Shaping a nanobody against a clostridial mRNA interferase

This site poses a problem of mixed chemistry. Tyrosines and aliphatic side chains lie among acidic and basic ones, so a binder must cover greasy surface without stranding the charges beside it. The target is an mRNA interferase from Clostridia, and the binder is a 120-residue nanobody.

Target sequence: MYKKRPYKVRQGEIYYVDFPESRGSVQKGIRPVIIIQNNRLNRNSTTFVCALITSQIKRLDLHEHVLLPEMKGLPKRSMVMAEQQATVALEQLIDYRGRVDWEIFKKINSAVRICEKTKKEQY

Starting nanobody: DVQLVESGGGLVQAGGSLGLSCAASGTLSKYYTMGWYRQAPGKQREMVATSISDDRLFYADSAKGRFTISRDNAKNTVYLQMNSLKPEDTAVYYCNYIEINDEEVKRKYWGQGTQVTVSS

Folding the sequences together gives this model.
């Protein structure tokens, strides 16, 4: 009888994450996130860059917000907030809820890049 | 409410093995995570291994290759097989239960802990 191997976190996976309360923290409690860190980094890390997911659908006019398709793992209609990023540790990943397909991830990737873009005249 | 019963701790010589078990009972969620944490004297509690939904297993670096977590969902029981034990593994080992019930609601429970002592 063989045992299951340790799982490696992959880009585009959705997890519930336990965010500890801390002074000045805007992230508290258990929240769903999507892993945006690439798989080369995921192989070699115990920490993961992610973007928050919310069922409070607001400001879909913003390009950094990406509406998710209906998913079994998320009971309410949800959106990714690419401007709301965090780095989480492996022990904070407490429940797996699915992985977006490539077409949806491309939109999320574009939203993350929008959060980083600037022009010299705006700098 | 959820109750956790840990067992399997004790005294073992370095290089030896121990198996821990933790059974959850009471009003259990459909979806929950169980895992093992440990706390040595004067140190913070740290994750050892967790078993989350869809059979995803995560290990702390200190446990990889030596410890194996497994889960029997029919019995709501999680196990930790610890091999090649070192004196540094001496700690109180705690079972943890976390449930997510719809849309970010959570409950957390801890077991009473079981002592593992590894002598040189």
């Amino acid at each position: 009888m063989y045992k299951k191997r340790p799982y490696k976190v992959r880009q585009g996976e959705i997890y519930y994450v336990d965010f500890p309360e801390s002074r000045g923290s805007v992230q508290k409690g258990i929240r769903p996130v999507i892993i945006i860190q690439n798989n080369r980094l995921n192989r070699n890390s115990t920490t993961f860059v992610c973007a928050l997911i919310t069922s409070q659908i607001k400001r879909l006019d913003l390009h950094e917000h990406v509406l998710l398709p209906e998913m079994k793992g998320l009971p309410k209609r949800s959106m990714v907030m690419a401007e709301q990023q965090a780095t989480v540790a492996l022990e904070q990943l407490i429940d797996y809820r699915g992985r977006v397909d490539w077409e949806i991830f491309k939109k999320i990737n574009s939203a993350v890049r929008i959060c980083e873009k600037t022009k010299k005249e705006q700098y | 409410d959820v109750q956790l019963v840990e067992s399997g701790g004790g005294l073992v010589q370095a290089g030896g093995s121990l198996g821990l078990s933790c059974a959850a009972s009471g009003t259990l969620s459909k979806y929950y995570t169980m895992g093992w944490y440990r706390q040595a004297p004067g140190k913070q509690r740290e994750m050892v291994a967790t078993s989350i939904s869809d059979d995803r297993l995560f290990y702390a670096d200190s446990a990889k290759g030596r410890f194996t977590i497994s889960r029997d969902n029919a019995k709501n029981t999680v196990y930790l097989q610890m091999n090649s034990l070192k004196p540094e593994d001496t700690a109180v080992y705690y079972c943890n239960y976390i449930e997510i019930n719809d849309e970010e609601v959570k409950r957390k429970y801890w077991g009473q802990g079981t002592q593992v002592t590894v002598s040189s």

All structures and binding effects here come from modelling, and none is an experimental finding. Numbering runs sequentially along each chain and follows no antibody scheme. Each step makes substitutions in the template, the best design so far, and is judged against it. Substituted residues always belong to the binder.

Step 1. What does Ile52Met do in CDR2? Prediction: It is computed to be favorable. Isoleucine rests against target Tyr15, Ile94 and Asp95, and methionine adds Leu93 and Tyr96. Binder Thr33 and Ser53 also gain hydrogen bonds to target Asp95. The longer, flexible side chain probably follows this surface more closely. Met52 enters the template.

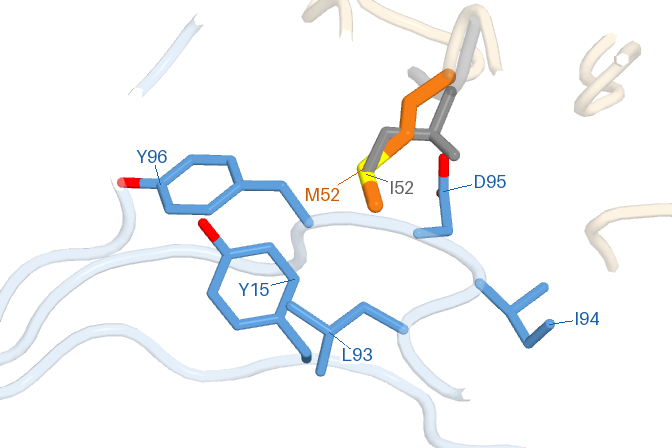
Ile52Met is shown with the old side chain in gray, the new in orange, and target Tyr15 and Leu93 to Tyr96 in blue. Each close-up shows one of several predicted models, with close polar atoms joined by dashes; only those that persist from model to model count as bonds in the text.

Step 2. How does Phe58Ile fare in the same loop? Prediction: This substitution is computed to be favorable and is kept. Isoleucine retains target Tyr7 and Leu90 but gives up the ring's contacts with Val9 and Tyr15, while binder Thr33 settles against target Ile94. The contacts do not readily explain why the smaller residue does better.

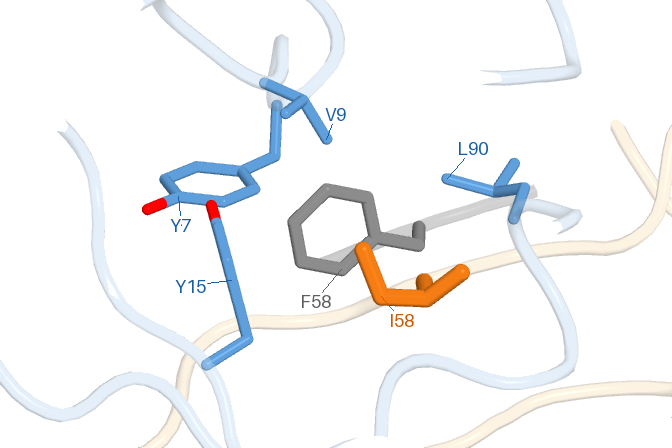
Phe58Ile is shown with target Tyr7, Val9, Tyr15 and Leu90.

Step 3. What follows from Thr50Leu, Ser53Asn and Arg56Trp in CDR2? Prediction: The set is computed to be strongly unfavorable, and the template stands. No reliable binding arrangement emerges. In the template, Thr50 grazes the target, Ser53 hydrogen-bonds to target Asp95, and Arg56 forms a salt bridge with target Glu13. Crowding or lost polar pairing could be responsible.

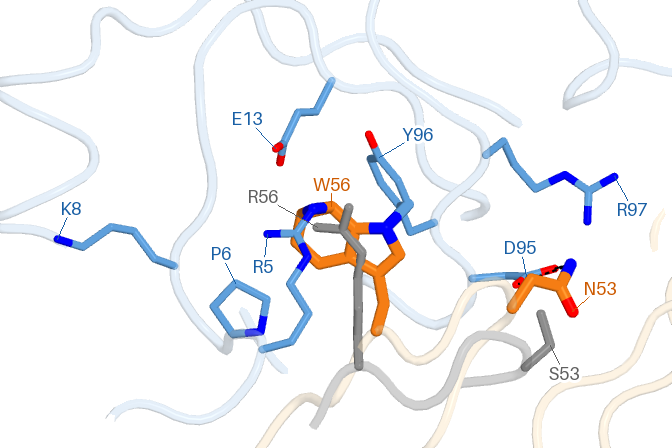
Arg56Trp and Ser53Asn are shown near target Glu13, Asp95 and Tyr96.

Step 4. What about Met52Ile and Ile58Phe, with Lys106Leu in CDR3? Prediction: Together they are computed to be unfavorable and are dropped. The binder shifts, and Ile52 holds only target Tyr96. Phe58 spreads over more surface, but Leu106 keeps target Ile30 without Tyr16. Undoing both earlier gains may be enough to explain the result, so leucine's effect is unknown.

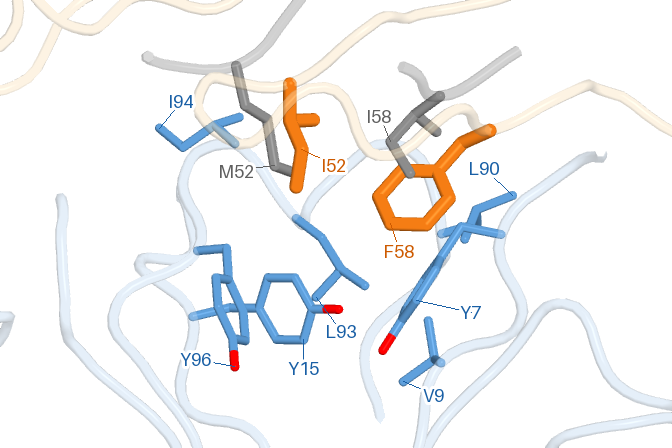
Met52Ile and Ile58Phe are shown with target Tyr7, Tyr15, Leu90 and Tyr96.

Step 5. How do Ile58Leu, Tyr59Ser and Ile100Asn act together? Prediction: Their effect is computed to be strongly unfavorable, leaving the template unchanged. Leu58 trades target Tyr7 for Leu93, and position 59 remains marginal. In CDR3, Asn100 hydrogen-bonds to target Asp95 but loses Tyr16. That bond may be poor compensation for nonpolar packing, though no substitution is isolated.

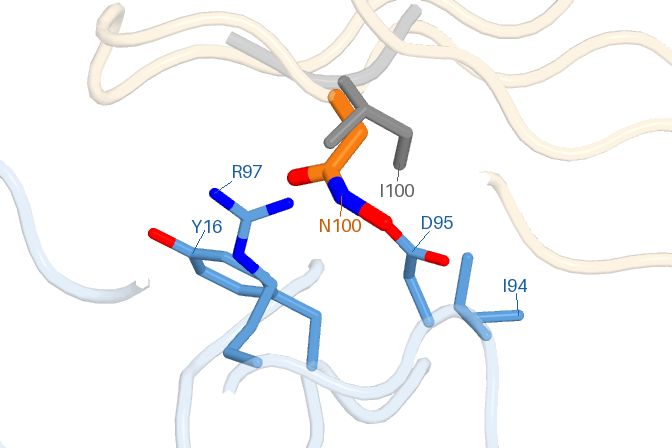
Ile100Asn is shown with target Tyr16, Ile94, Asp95 and Arg97.

Step 6. What happens to CDR3 with Ile100Pro, Asn101Arg and Glu104Asp? Prediction: The combination is computed to be strongly unfavorable and is set aside. Pro100 still meets target Tyr16 and Asp95, and the other two positions have little contact before or after. The binder moves, however, losing the hydrogen bond from its Thr33 to target Asp95. Altered loop geometry is a possible cause.

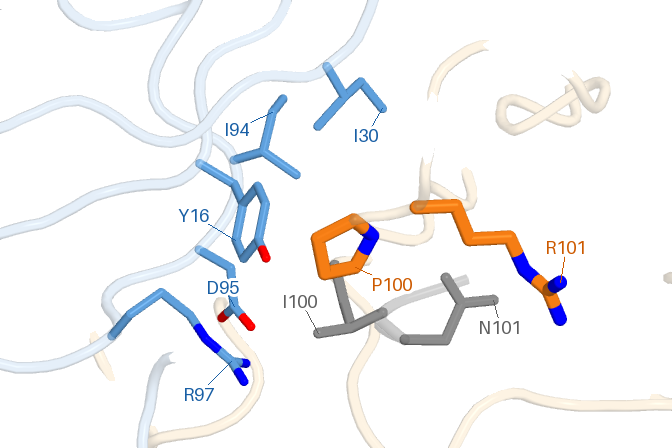
Ile100Pro and Asn101Arg are shown near target Tyr16, Ile30 and Asp95.

Step 7. Does Lys108Arg in CDR3 matter? Prediction: It is computed to be neutral, so lysine stays. Arginine preserves the salt bridge to target Asp18 while losing contact with Ile30. Either positive side chain appears to serve.

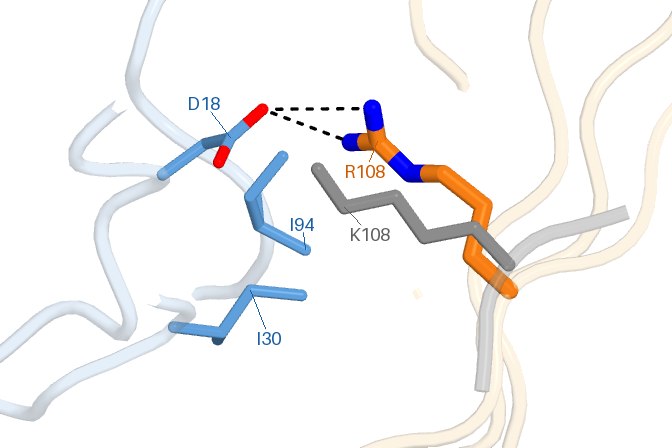
Lys108Arg is shown with target Asp18, Ile30 and Ile94.

Step 8. What if Lys108Arg comes with Tyr31Glu and Lys106Pro? Prediction: This trio is computed to be favorable and becomes the template. In CDR1, Tyr31 has no lasting contact, whereas glutamate forms a salt bridge with target Arg97. Pro106 keeps target Tyr16 and Ile30, and Arg108 keeps Asp18. Since arginine alone is neutral, the new charge pair or a stiffer loop plausibly supplies the gain.

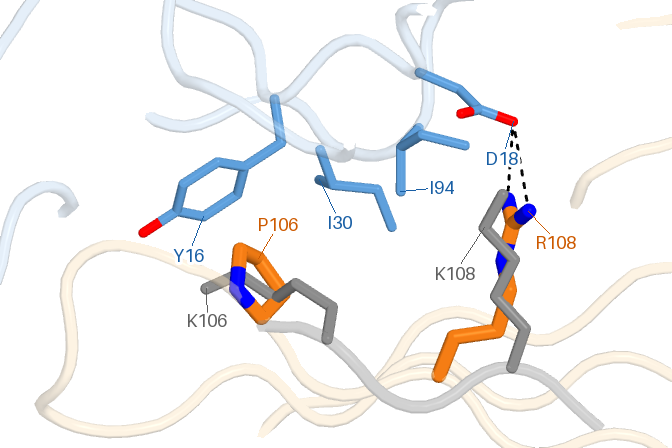
Lys108Arg and Lys106Pro are shown with target Tyr16, Asp18 and Ile30.

Step 9. Where do Asp54Ser, Arg56Lys and Ile98Arg lead? Prediction: They are computed to be strongly unfavorable and are not kept. The model cannot place this binder with confidence. In the template, Asp54 brushes target Tyr96, Arg56 lies against Tyr7 and Tyr96, and CDR3's Ile98 covers Ile30 and Ile94. Forcing a charge onto those two target isoleucines is one plausible cost.

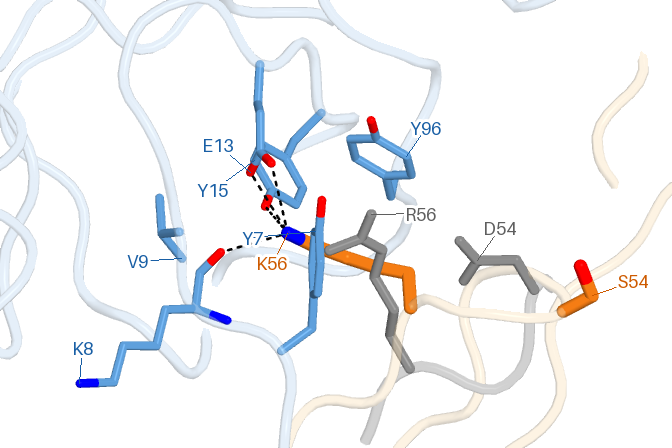
Arg56Lys and Asp54Ser are shown near target Tyr7, Glu13 and Tyr96.

Step 10. What is the effect of Thr33His in CDR1 with Leu57Ile and Ile58Ser? Prediction: The result is computed to be strongly unfavorable, and the template holds. His33 keeps the hydrogen bond to the target's Ile94 backbone but loses Asp95. Position 57 contributes little either way, while Ser58 abandons target Tyr7 and Leu90. The binder repositions and its Glu31 salt bridge breaks, suggesting that these anchors help set its orientation.

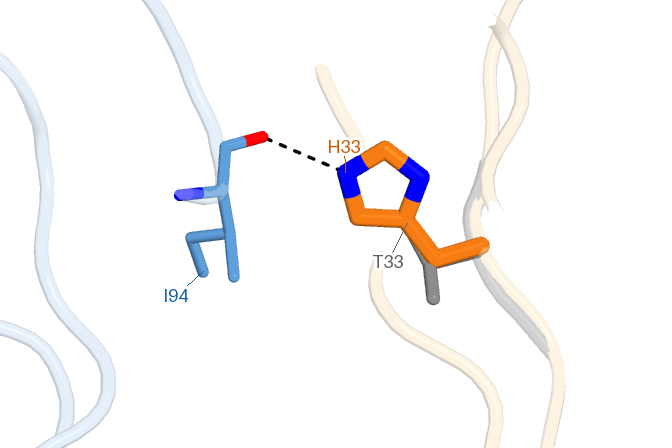
Thr33His is shown beside target Ile94, with the old binder laid onto the new pose.

Step 11. How does Arg108Tyr compare? Prediction: Tyrosine is computed to be unfavorable, so arginine remains. The ring still touches target Ile30, but a hydrogen bond replaces the salt bridge to Asp18, and binder Ile98 and Pro106 each lose a contact. With lysine and arginine equivalent, positive charge seems to be what counts.

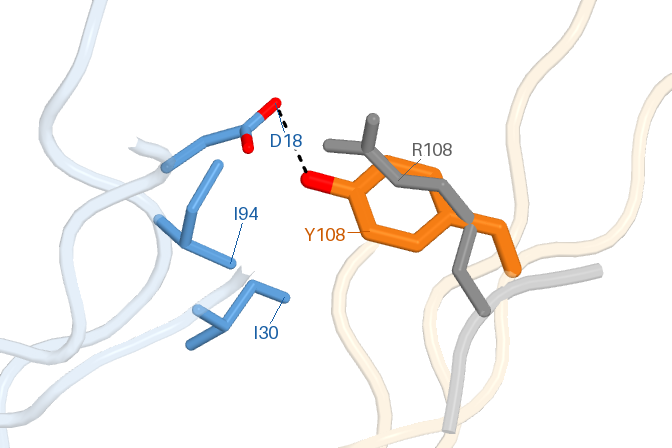
Arg108Tyr is shown with target Asp18, Ile30 and Ile94.

Step 12. What comes of Asp55Gly, Ile100Phe and Asn101Pro? Prediction: The group is computed to be favorable, and all three are carried forward. Phe100 adds target Ile94 to isoleucine's contacts with Tyr16 and Asp95. Neither Gly55 nor Pro101 engages the target steadily. Broader packing by the ring is a reasonable explanation, although glycine and proline may also help by reshaping their loops.

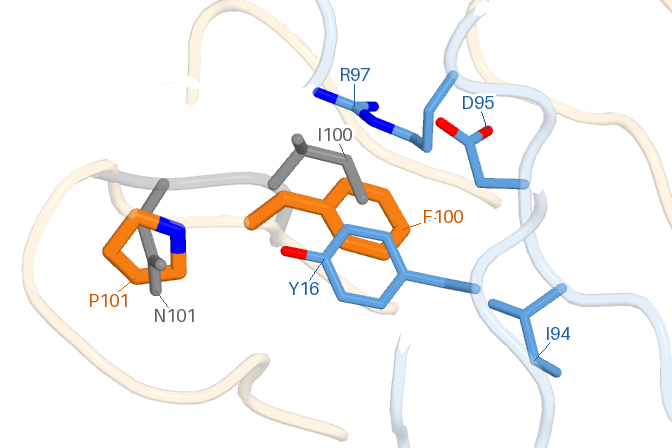
Ile100Phe and Asn101Pro are shown near target Tyr16, Ile94 and Asp95.

Step 13. Does Leu57Val make a difference in CDR2? Prediction: The substitution is computed to be neutral, and leucine stays. Both side chains only skim target Tyr7, so shortening this one probably costs little.

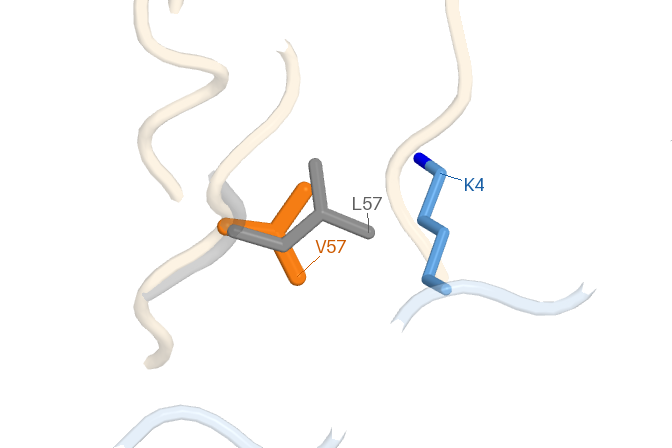
Leu57Val is shown with target Lys4.

Step 14. What do Glu31Leu, Met52Ile and Arg108Leu do jointly? Prediction: They are computed to be strongly unfavorable and are discarded. No dependable complex is modelled. The leucines cannot form the salt bridges to target Arg97 and Asp18, and isoleucine replaces the methionine favored in step 1. These losses probably compound, in unknown shares.

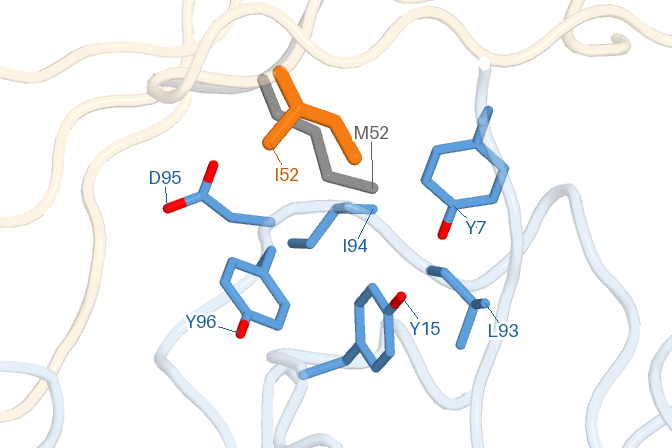
Met52Ile is shown with target Tyr7, Tyr15 and Leu93 to Tyr96.

Step 15. And Leu57Met? Prediction: Methionine is computed to be neutral and is not adopted. Like leucine and valine, it makes only glancing contact with target Tyr7, consistent with a position at the edge of the interface.

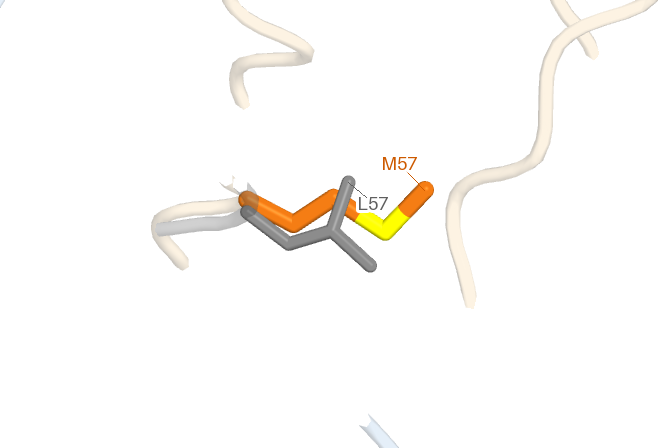
Leu57Met is shown, with no target residue close enough to be drawn.

Step 16. What does Ile98Val change in CDR3? Prediction: Its effect is computed to be neutral, so isoleucine is retained. Valine still covers target Ile30 and Ile94, suggesting that the extra carbon is dispensable. Binder Asp61 comes near the like-charged target Glu91, with no evident net penalty.

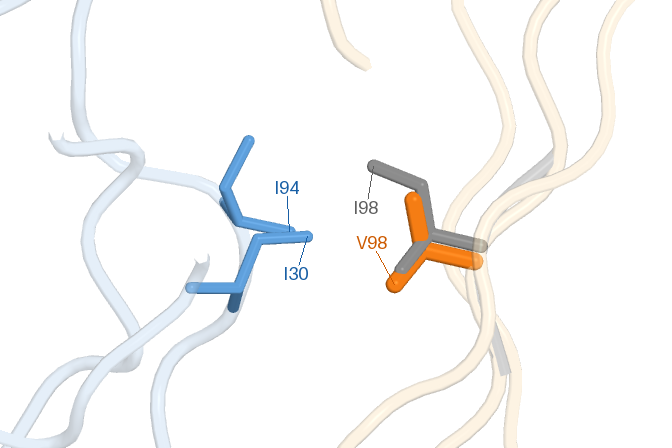
Ile98Val is shown with target Ile30 and Ile94.

Step 17. How do Leu57Met, Ile58Met and Phe100Gly fare? Prediction: This set is computed to be strongly unfavorable, and the template is unchanged. Met57 reaches target Lys4 and Met58 keeps Tyr7 and Leu90, but Gly100 loses Tyr16 and Ile94. The binder shifts, parting its Glu31 from target Arg97. Removing the ring is the likeliest cause, though it is not tested alone.

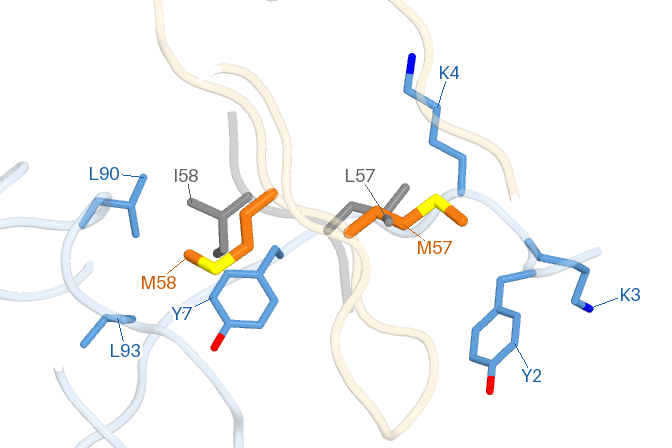
Ile58Met and Leu57Met are shown near target Lys4, Tyr7 and Leu90.

The best design overall is the template from step 12. It is predicted to be far more favorable than the starting nanobody, and its interface is modelled with confidence.

Final nanobody: DVQLVESGGGLVQAGGSLGLSCAASGTLSKEYTMGWYRQAPGKQREMVATSMSDGRLIYADSAKGRFTISRDNAKNTVYLQMNSLKPEDTAVYYCNYIEFPDEEVPRRYWGQGTQVTVSS

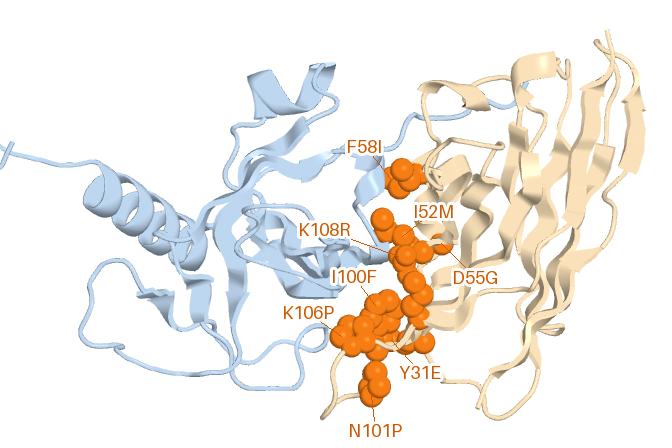
The whole final complex is shown with the target in pale blue, the binder in pale orange, and side chains that differ from the start as orange spheres.

The predictions favor nonpolar coverage around the target's Leu93 to Tyr96 stretch, flanked by matched charges. On the binder, that means flexible methionine at 52, isoleucine rather than phenylalanine at 58, and isoleucine or valine at 98. The best design also lays Phe100 and Pro106 against target Tyr16 and pairs Glu31 with target Arg97, although these arrive in groups. Position 108 prefers lysine or arginine opposite target Asp18. Binder Thr33 and Ser53 supply hydrogen bonds to target Asp95, binder Arg56 lies against target Tyr7 and Tyr96, and position 57 tolerates several nonpolar residues.

The predictions argue against removing the charge at 108 or restoring isoleucine at 52. More tentatively, because the evidence comes from combined substitutions, they disfavor serine at 58, arginine at 98, asparagine, proline or glycine at 100, and replacing Thr33, Ser53 or Arg56.